User: The target is 2-amino-4-hydroxy-6-hydroxymethyldihydropteridine pyrophosphokinase, from Planctomycetota.
Target sequence: MADAYVGLGSNVGDRAALLRRAIGLLARSQGVEVAAVSAFIETEPVGGPAGQPMYLNAVVHLRVAISPHELLDRLLGIEAELGRVRGERWGPRTIDLDLLLYDSLVLRTASLTLPHPRMHERRFVLGPLAEIAPQAVHPTTGRTVAELLSELRG
Starting binder sequence: MKARERIDDLLGEIFGAQGEYAQRLKKLLEELGVPEEEARRLLERFNETMEEAFRRISAIGKRIIALIEERERQ

Co-folded model of the target and the binder:
Amino acid sequence: MADAYVGLGSNVGDRAALLRRAIGLLARSQGVEVAAVSAFIETEPVGGPAGQPMYLNAVVHLRVAISPHELLDRLLGIEAELGRVRGERWGPRTIDLDLLLYDSLVLRTASLTLPHPRMHERRFVLGPLAEIAPQAVHPTTGRTVAELLSELRG
Amino acid sequence: MKARERIDDLLGEIFGAQGEYAQRLKKLLEELGVPEEEARRLLERFNETMEEAFRRISAIGKRIIALIEERERQ
């Protein structure tokens, strides 16, 4: 089993229900076990159009028997399922599931970069991740999640 | 709404509550003046217990889904 960490975010519709449904889908996925779930936090949108609704963010710790690319495919499938329906009802990007870490793997392929390239700059990732895995190591910086969070300027 | 979706929602509600309750427990321990090291150990036990429970609850959920799928094929 490998340790994987996934960021969840939504700013459209019933955000908490979307995050919960994504967690439920992960929990029954073959080769995937949910080990921990952070609190859901509300954050201000950082980029994109003015007037965006607040995000609801969380991080989950998974224990997985599947490869990083297989896990990514599973995450993309969940995004599609929860964001589907002619696009209009939920719209594009109703929920984002981002693979943050997969053990200590450093990987760059056309479809997947690990560690997630922006996680070390994002309080809305590092905060929830530190709640459940403060000692997890970001392999390219050599810092723990707690250290990265404490070094972040805002 | 399909039975699978109802099970997914229930699992999501159960698992999604962990972070909130961990934060509430931490705050309570601070308000009660529990020494920092003891509070840390108590929170660690809580989170370890939740992980074990999640594994068992997930197995139950997977079993329920399998039974539903078997019935639908018959």
Structures and effects alike are computed from models of the interface, not measured in any experiment. Would you tell me whether the G12K variant of this binder binds the target more tightly or more loosely than the parent, the best design so far?

Model: Much more loosely, by prediction, so the parent keeps G12. This glycine sits in the binder's first helix, lightly touching the target's R20, I23 and G24. With K12, the model no longer gives a trustworthy placement on the target. A likely reason is that a long, positively charged side chain suits neither the small space nor the nearby R20.

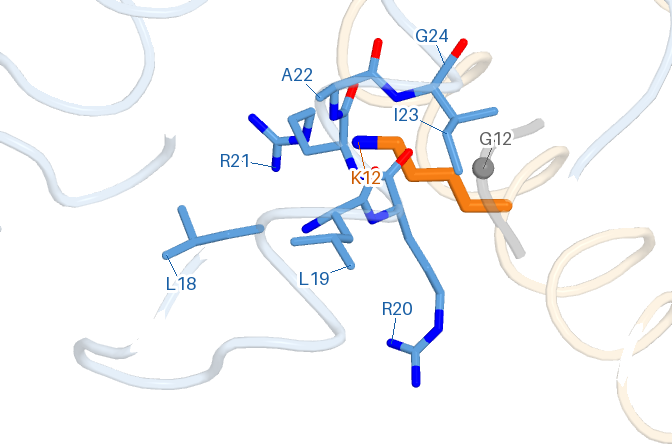
G12K, with the old side chain in gray, the new one in orange and target residues including R20, I23 and G24 in blue; the variant is laid onto the earlier design's pose. Throughout, dashed lines are the polar contacts of just the one model drawn; the text follows the consensus of the predictions, so the two can differ.

User: Next is D8Y, also in the first helix. Is it a gain or a loss for binding, in your view?

Model: Seemingly a loss, and a plain one in the predictions; D8 stays. In the parent, D8 lies against the target's G24, L25 and R28 and forms a salt bridge with R28. Y8 keeps only the packing against R28. The bulky ring probably fits less well beside G24 and L25, and it has no charge to offer R28.

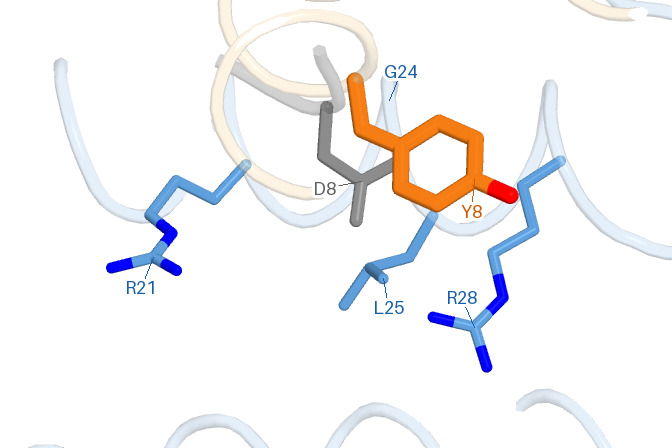
D8Y beside the target's R21, G24, L25 and R28.

User: The third round joins three first-helix changes, G12H/E13Y/E20N. Does that variant bind the target less or more avidly than the parent?

Model: Far less avidly, as predicted, and none of the three is kept. In the parent, G12 makes light contact with the target's R20, I23 and G24, E13 packs against R20, and E20 grazes A39. The variant has no reliable modelled pose, so its new contacts can't be read. Losing E13's negative charge near R20 may hurt, but the round can't separate the three changes.

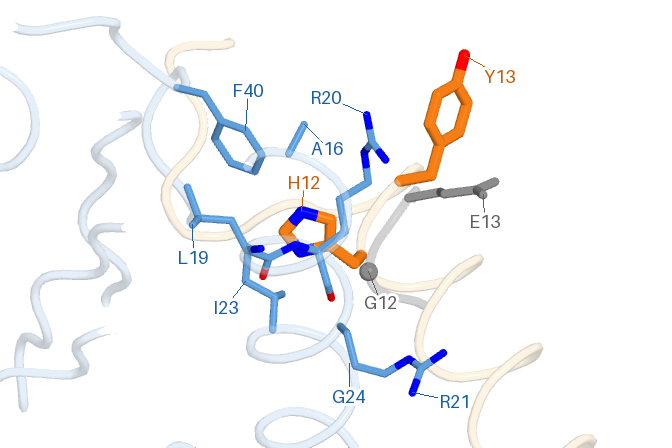
G12H and E13Y near the target's R20, I23 and G24, laid onto the earlier design's pose.

User: Now the second helix: would K62I be a gain or a loss for binding to the target?

Model: A loss, and a large one by prediction; K62 remains. The parent's K62 lies along the target's R28, and its side chain hydrogen-bonds to the backbone of V32. With I62 the model finds no dependable pose. Isoleucine's side chain can't form that hydrogen bond, which is the likeliest reason.

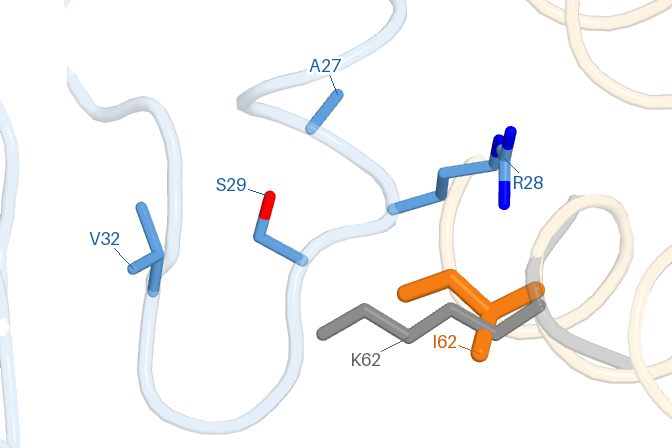
K62I near the target's A27, R28, S29 and V32, laid onto the earlier design's pose.

User: Back at position 8, does D8A make this binder a better binder?

Model: No, it's predicted to be about the same, so the parent still carries D8. A8 keeps the packing against the target's G24 and L25 but gives up the salt bridge with R28. Elsewhere, the backbone of the binder's R4 gains a hydrogen bond to R28, and L11 now packs against A27 and R28. Those new contacts may make up for the lost one.

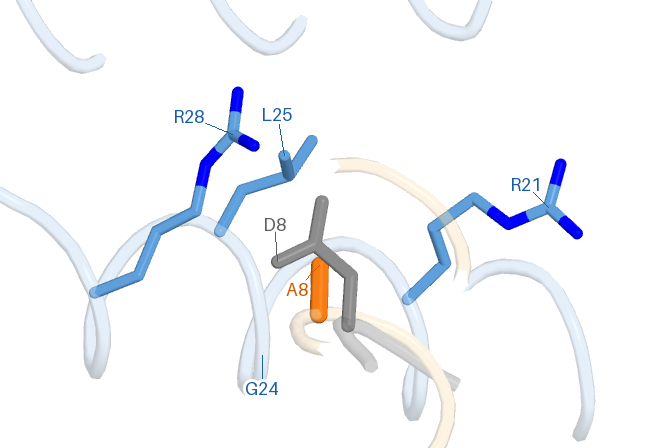
D8A beside the target's R21, G24, L25 and R28.

User: Could S58G, in the second helix, boost the avidity of the binder for the target?

Model: Yes, it likely boosts binding, with a plain predicted gain, and G58 joins the parent. Both S58 and G58 only graze the target's A27. The visible difference is at K62, whose side chain gains a hydrogen bond to the backbone of A27. That may help, though the contacts don't show how a glycine at 58 brings it about.

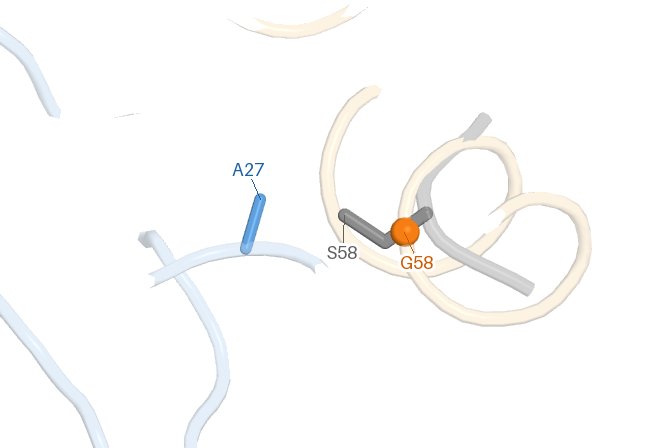
S58G at the target's A27.

User: With G58 in place, the next round is D8Q/F54V/I65D. Does it bind more tightly or more loosely than the parent?

Model: Much more loosely, the predictions say, and all three changes are dropped. Q8 swaps D8's salt bridge with the target's R28 for a hydrogen bond. V54 still packs against V34 and adds A35, while D65 replaces I65's packing on R28 with a salt bridge. Yet the binder's D9 loses its salt bridge with R21, and E51 and K62 lose packing. The wider loosening fits the result, but no single change can be blamed.

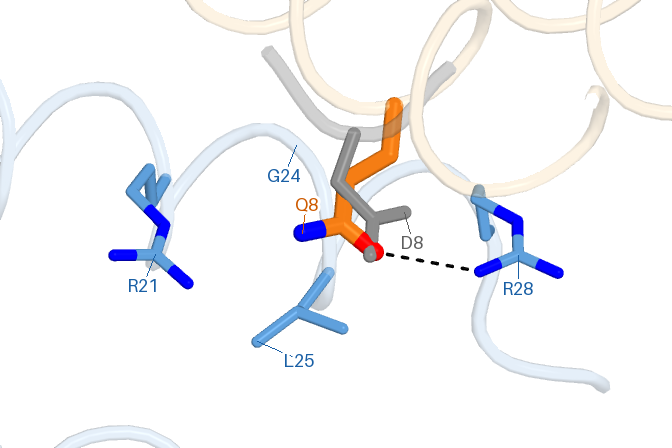
D8Q beside the target's R21, G24, L25 and R28.

User: Is D9Q, one position along the first helix, a gain or a loss?

Model: Seemingly neither; the predictions make it a wash, and D9 stays. The parent's D9 packs against the target's R21 and forms a salt bridge with it, whereas Q9 only brushes it. Meanwhile the binder's E5 picks up a salt bridge with R21, and E13 loses its packing on R20. E5 probably supplies the negative charge that Q9 lacks.

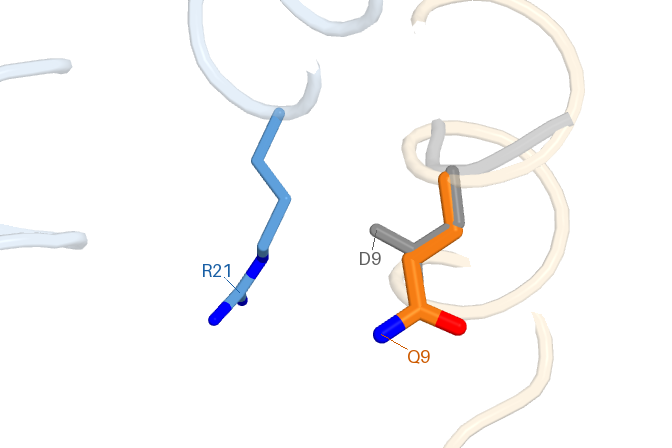
D9Q at the target's R21.

User: Does F15M, in the first helix, bind the target less or more avidly than the parent?

Model: More avidly, by a plain predicted margin, so M15 is carried forward beside G58. F15 packs against the target's I23, A27 and V34, and M15 touches the same three. Both side chains are greasy, which suits these nonpolar neighbors, but the contacts don't explain why methionine comes out ahead.

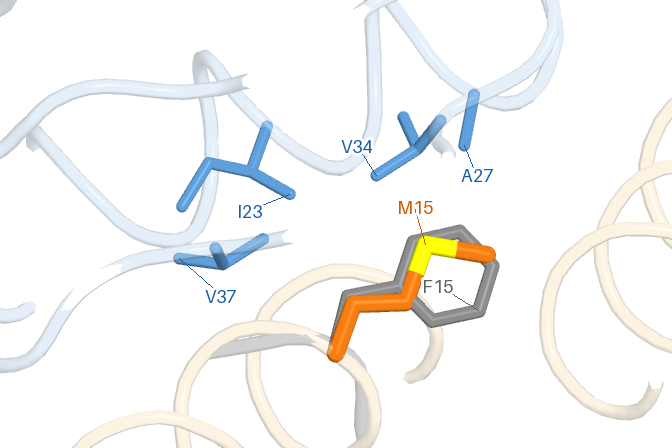
F15M among the target's I23, A27, V34 and V37.

User: Would K62Y be a gain or a loss for binding to the target?

Model: A loss, again a large one in the predictions, and K62 stays. In the current parent, its side chain hydrogen-bonds to the backbones of the target's A27 and V32 and packs against R28 and Q30. Y62 leaves the model without a pose to rely on. Tyrosine is polar at its tip, but its rigid ring probably can't replace the flexible lysine here.

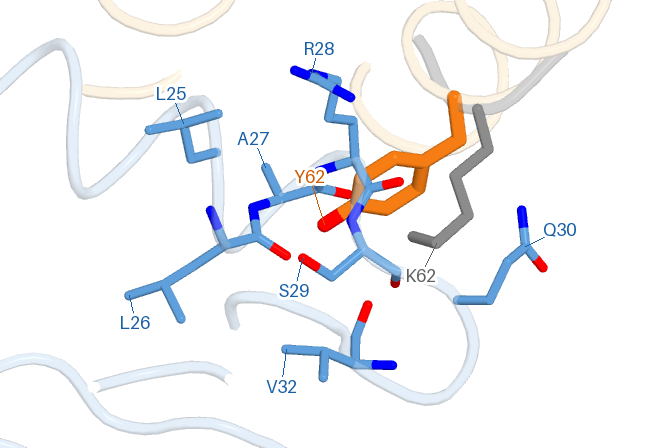
K62Y near the target's A27, R28, Q30 and V32, laid onto the earlier design's pose.

User: Does R4K/M15H/E51D make this binder a better binder?

Model: No, a much worse one, as predicted, and the parent is unchanged. K4 loses R4's faint touch on the target's R28. H15 still reaches I23, A27 and V34, and D51 keeps E51's packing on A35 and salt bridge with R63. Around them, D8 loses packing on G24 and F54 loses V34. Histidine is more polar than methionine, a possible handicap among nonpolar residues, but the three changes can't be told apart.

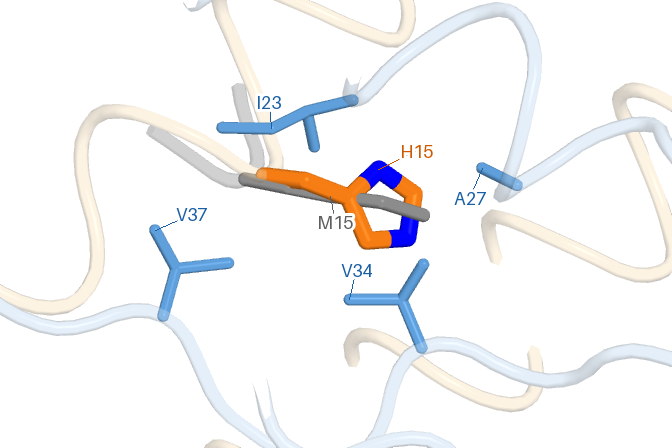
M15H among the target's I23, A27, V34 and V37.

User: Could E51I, in the second helix, boost the avidity of the binder for the target?

Model: No, it's predicted to weaken binding, and by a lot; E51 stays. The parent's E51 packs against the target's A35 and forms a salt bridge with R63. I51 only skims A35 and leaves R63 without its partner. Losing that charge pairing is the probable cause.

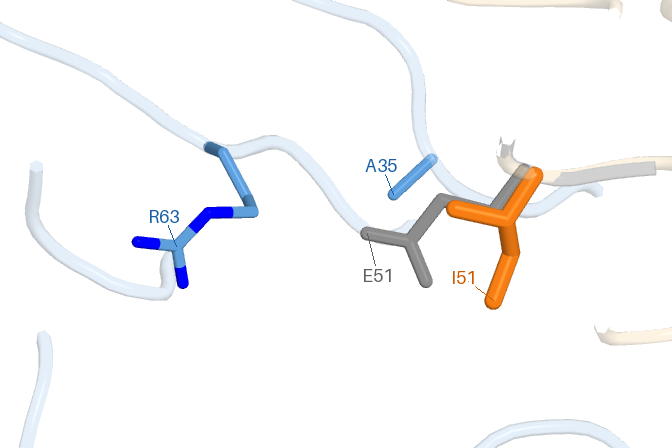
E51I beside the target's A35 and R63.

User: Does D9E bind the target more tightly or more loosely than the parent?

Model: Neither; it's predicted to bind about as well, and D9 is kept. E9 rests against the target's R21 without D9's salt bridge, while the binder's E5 forms one with R21 instead. As with D9Q, the neighbor seems able to cover for position 9.

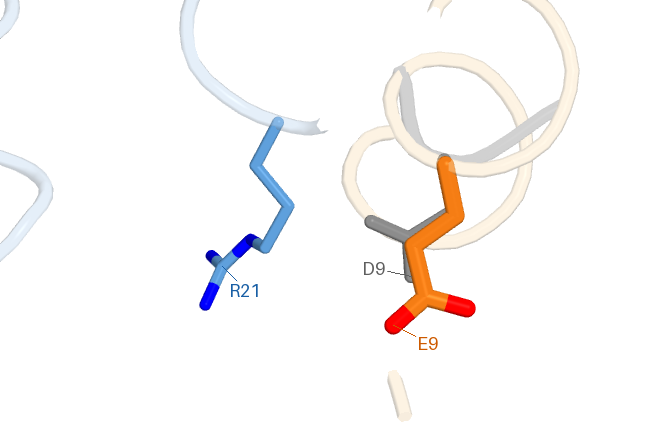
D9E at the target's R21.

User: The next round is E5Q/G12P/Q18M, all in the first helix. A gain or a loss?

Model: Seemingly a loss, and a large one by prediction; none of these changes is adopted. The parent's E5 packs on the target's R21, G12 lightly meets R20, I23 and G24, and Q18 packs on A36 while its side chain hydrogen-bonds to the backbone of V37. The variant has no convincing modelled pose. Proline tends to disrupt the middle of a helix, so G12P is a suspect, though not an isolated one.

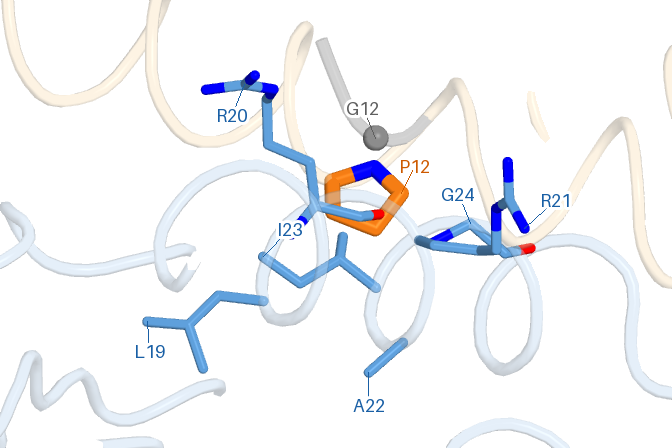
G12P near the target's R20, I23 and G24, laid onto the earlier design's pose.

User: Does G16Q/Q18S/G19M, further along that helix, bind less or more avidly than the parent?

Model: Far less avidly, in the predictions, so the parent keeps all three residues. Q16 gains packing on the target's R20 and F40, and M19 packs on V37, S38 and E131. But S18 loses Q18's contacts with A36 and V37, and position 19 loses its backbone-to-backbone hydrogen bond with V37. The extra bulk may push the helix away from that strand, though the blame can't be divided.

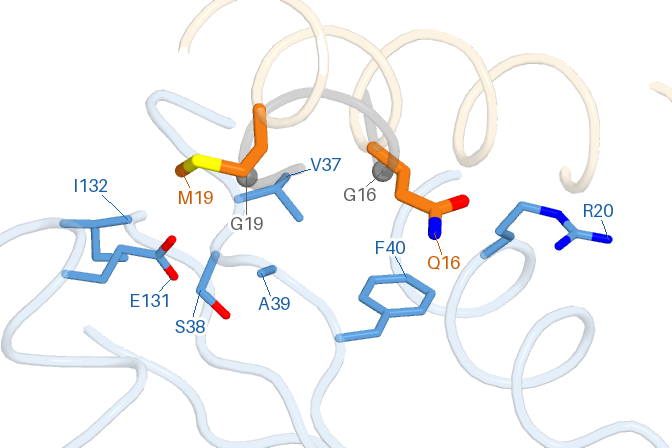
G16Q and G19M near the target's R20, V37, S38, F40 and E131.

User: Would M15F/Q18L/I65E be a gain or a loss for binding to the target?

Model: A loss, predicted to be large, and the parent stands. F15 packs on the target's I23, A27 and V34, just as M15 does, and E65 adds a salt bridge to I65's packing on R28. L18, however, drops Q18's contacts with A36 and V37, and G19's backbone bond to V37 goes too. Leucine's side chain can't hydrogen-bond, which may matter, but the round doesn't isolate it.

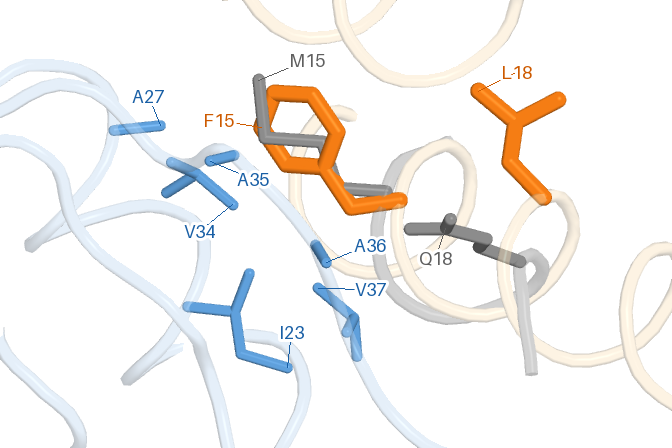
M15F and Q18L near the target's I23, A27, V34, A36 and V37.

User: Does I7L/Q18H/E20D, all in the first helix, make this binder a better binder?

Model: Yes, it does, by a plain predicted margin, and all three changes join the parent. L7, like I7, has no steady contact with the target. H18 keeps Q18's packing on A36 and its side-chain hydrogen bond to the backbone of V37, and D20 still grazes A39. D8 even loses packing on R28, and M15 loses I23, so the contacts don't explain the gain or say which change earns it.

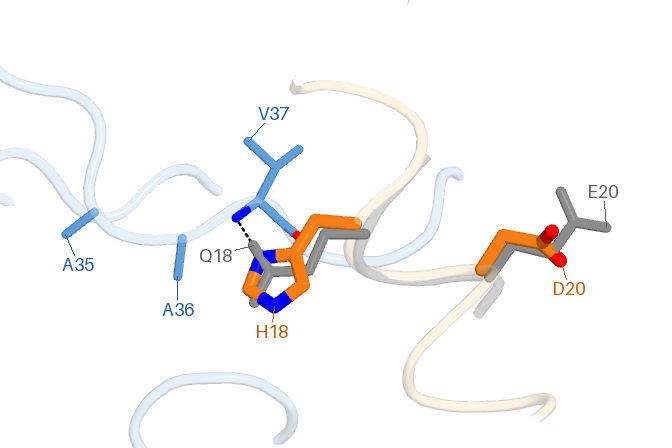
Q18H and E20D near the target's A35, A36 and V37.

User: Could M15K boost the avidity of the binder for the target?

Model: No, the predictions point to a severe loss of binding, and M15 remains. The parent's M15 packs against the target's A27 and V34. K15 leaves no believable pose in the model. A positive charge is probably unwelcome among these nonpolar side chains.

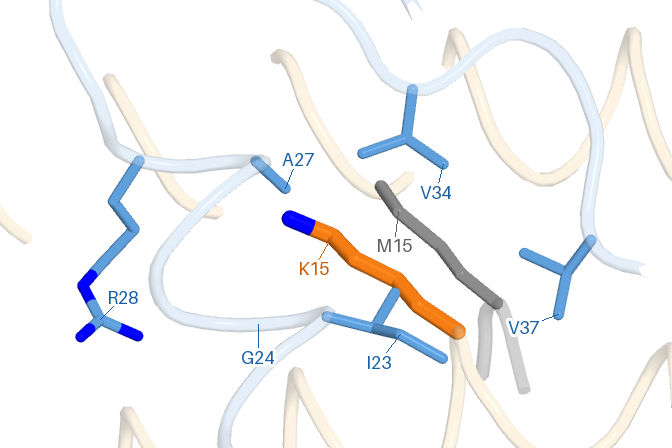
M15K near the target's I23, A27, R28, V34 and V37, laid onto the earlier design's pose.

User: And D8R: does it bind the target more tightly or more loosely than the parent?

Model: Much more loosely, by prediction, so D8 stays. The parent's D8 packs on the target's L25 and pairs with R28, though it also sits near the like-charged E81. With R8 the model offers no pose worth trusting. Arginine would put a positive charge near R28, and that repulsion is the likely problem.

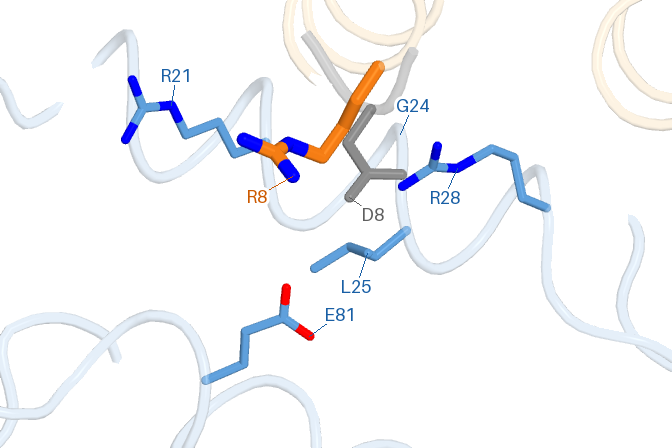
D8R near the target's R28, L25 and E81.

User: Which design is best overall, then?

Model: The parent from the I7L/Q18H/E20D round, which also carries S58G and F15M. It's predicted to bind far better than the start.
Final binder sequence: MKARERLDDLLGEIMGAHGDYAQRLKKLLEELGVPEEEARRLLERFNETMEEAFRRIGAIGKRIIALIEERERQ

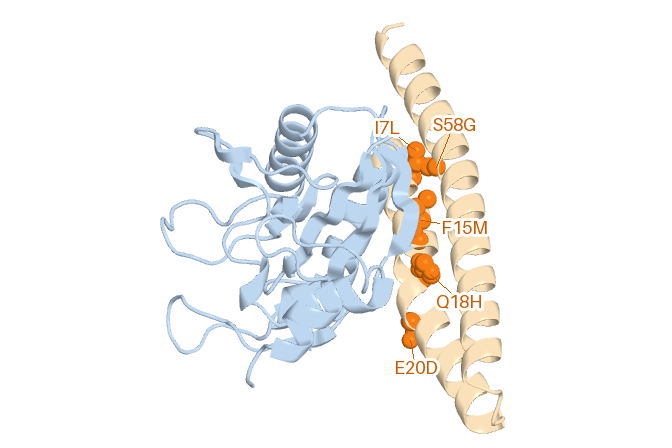
The whole final complex, with the target in pale blue, the binder in pale orange and the side chains that differ from the start as orange spheres.

User: What does this target want from a binder?

Model: The predictions favor a nonpolar side chain at position 15, facing the target's A27 and V34: methionine beats phenylalanine there, and lysine fares badly. They favor lysine at 62, reaching the backbones of A27 and V32, since isoleucine and tyrosine both score far worse in the models. At 51 they favor glutamate, paired with R63; isoleucine does much worse, while aspartate was tried only in a losing combination.

Position 18 seems to want a side chain that can hydrogen-bond to V37's backbone, as glutamine and histidine do. Serine, leucine and methionine appear only in losing combinations. Glycine looks safest at 12, where lysine alone is predicted to be ruinous, and probably at 19, beside V37.

Near R21 and R28, the predictions favor avoiding added positive charge. Position 8 tolerates alanine but not tyrosine or arginine, and position 9 tolerates glutamine or glutamate, perhaps because E5 can step in. An acid at 65 can pair with R28, yet it appears only in losing combinations, so a new salt bridge alone is no promise of a better design.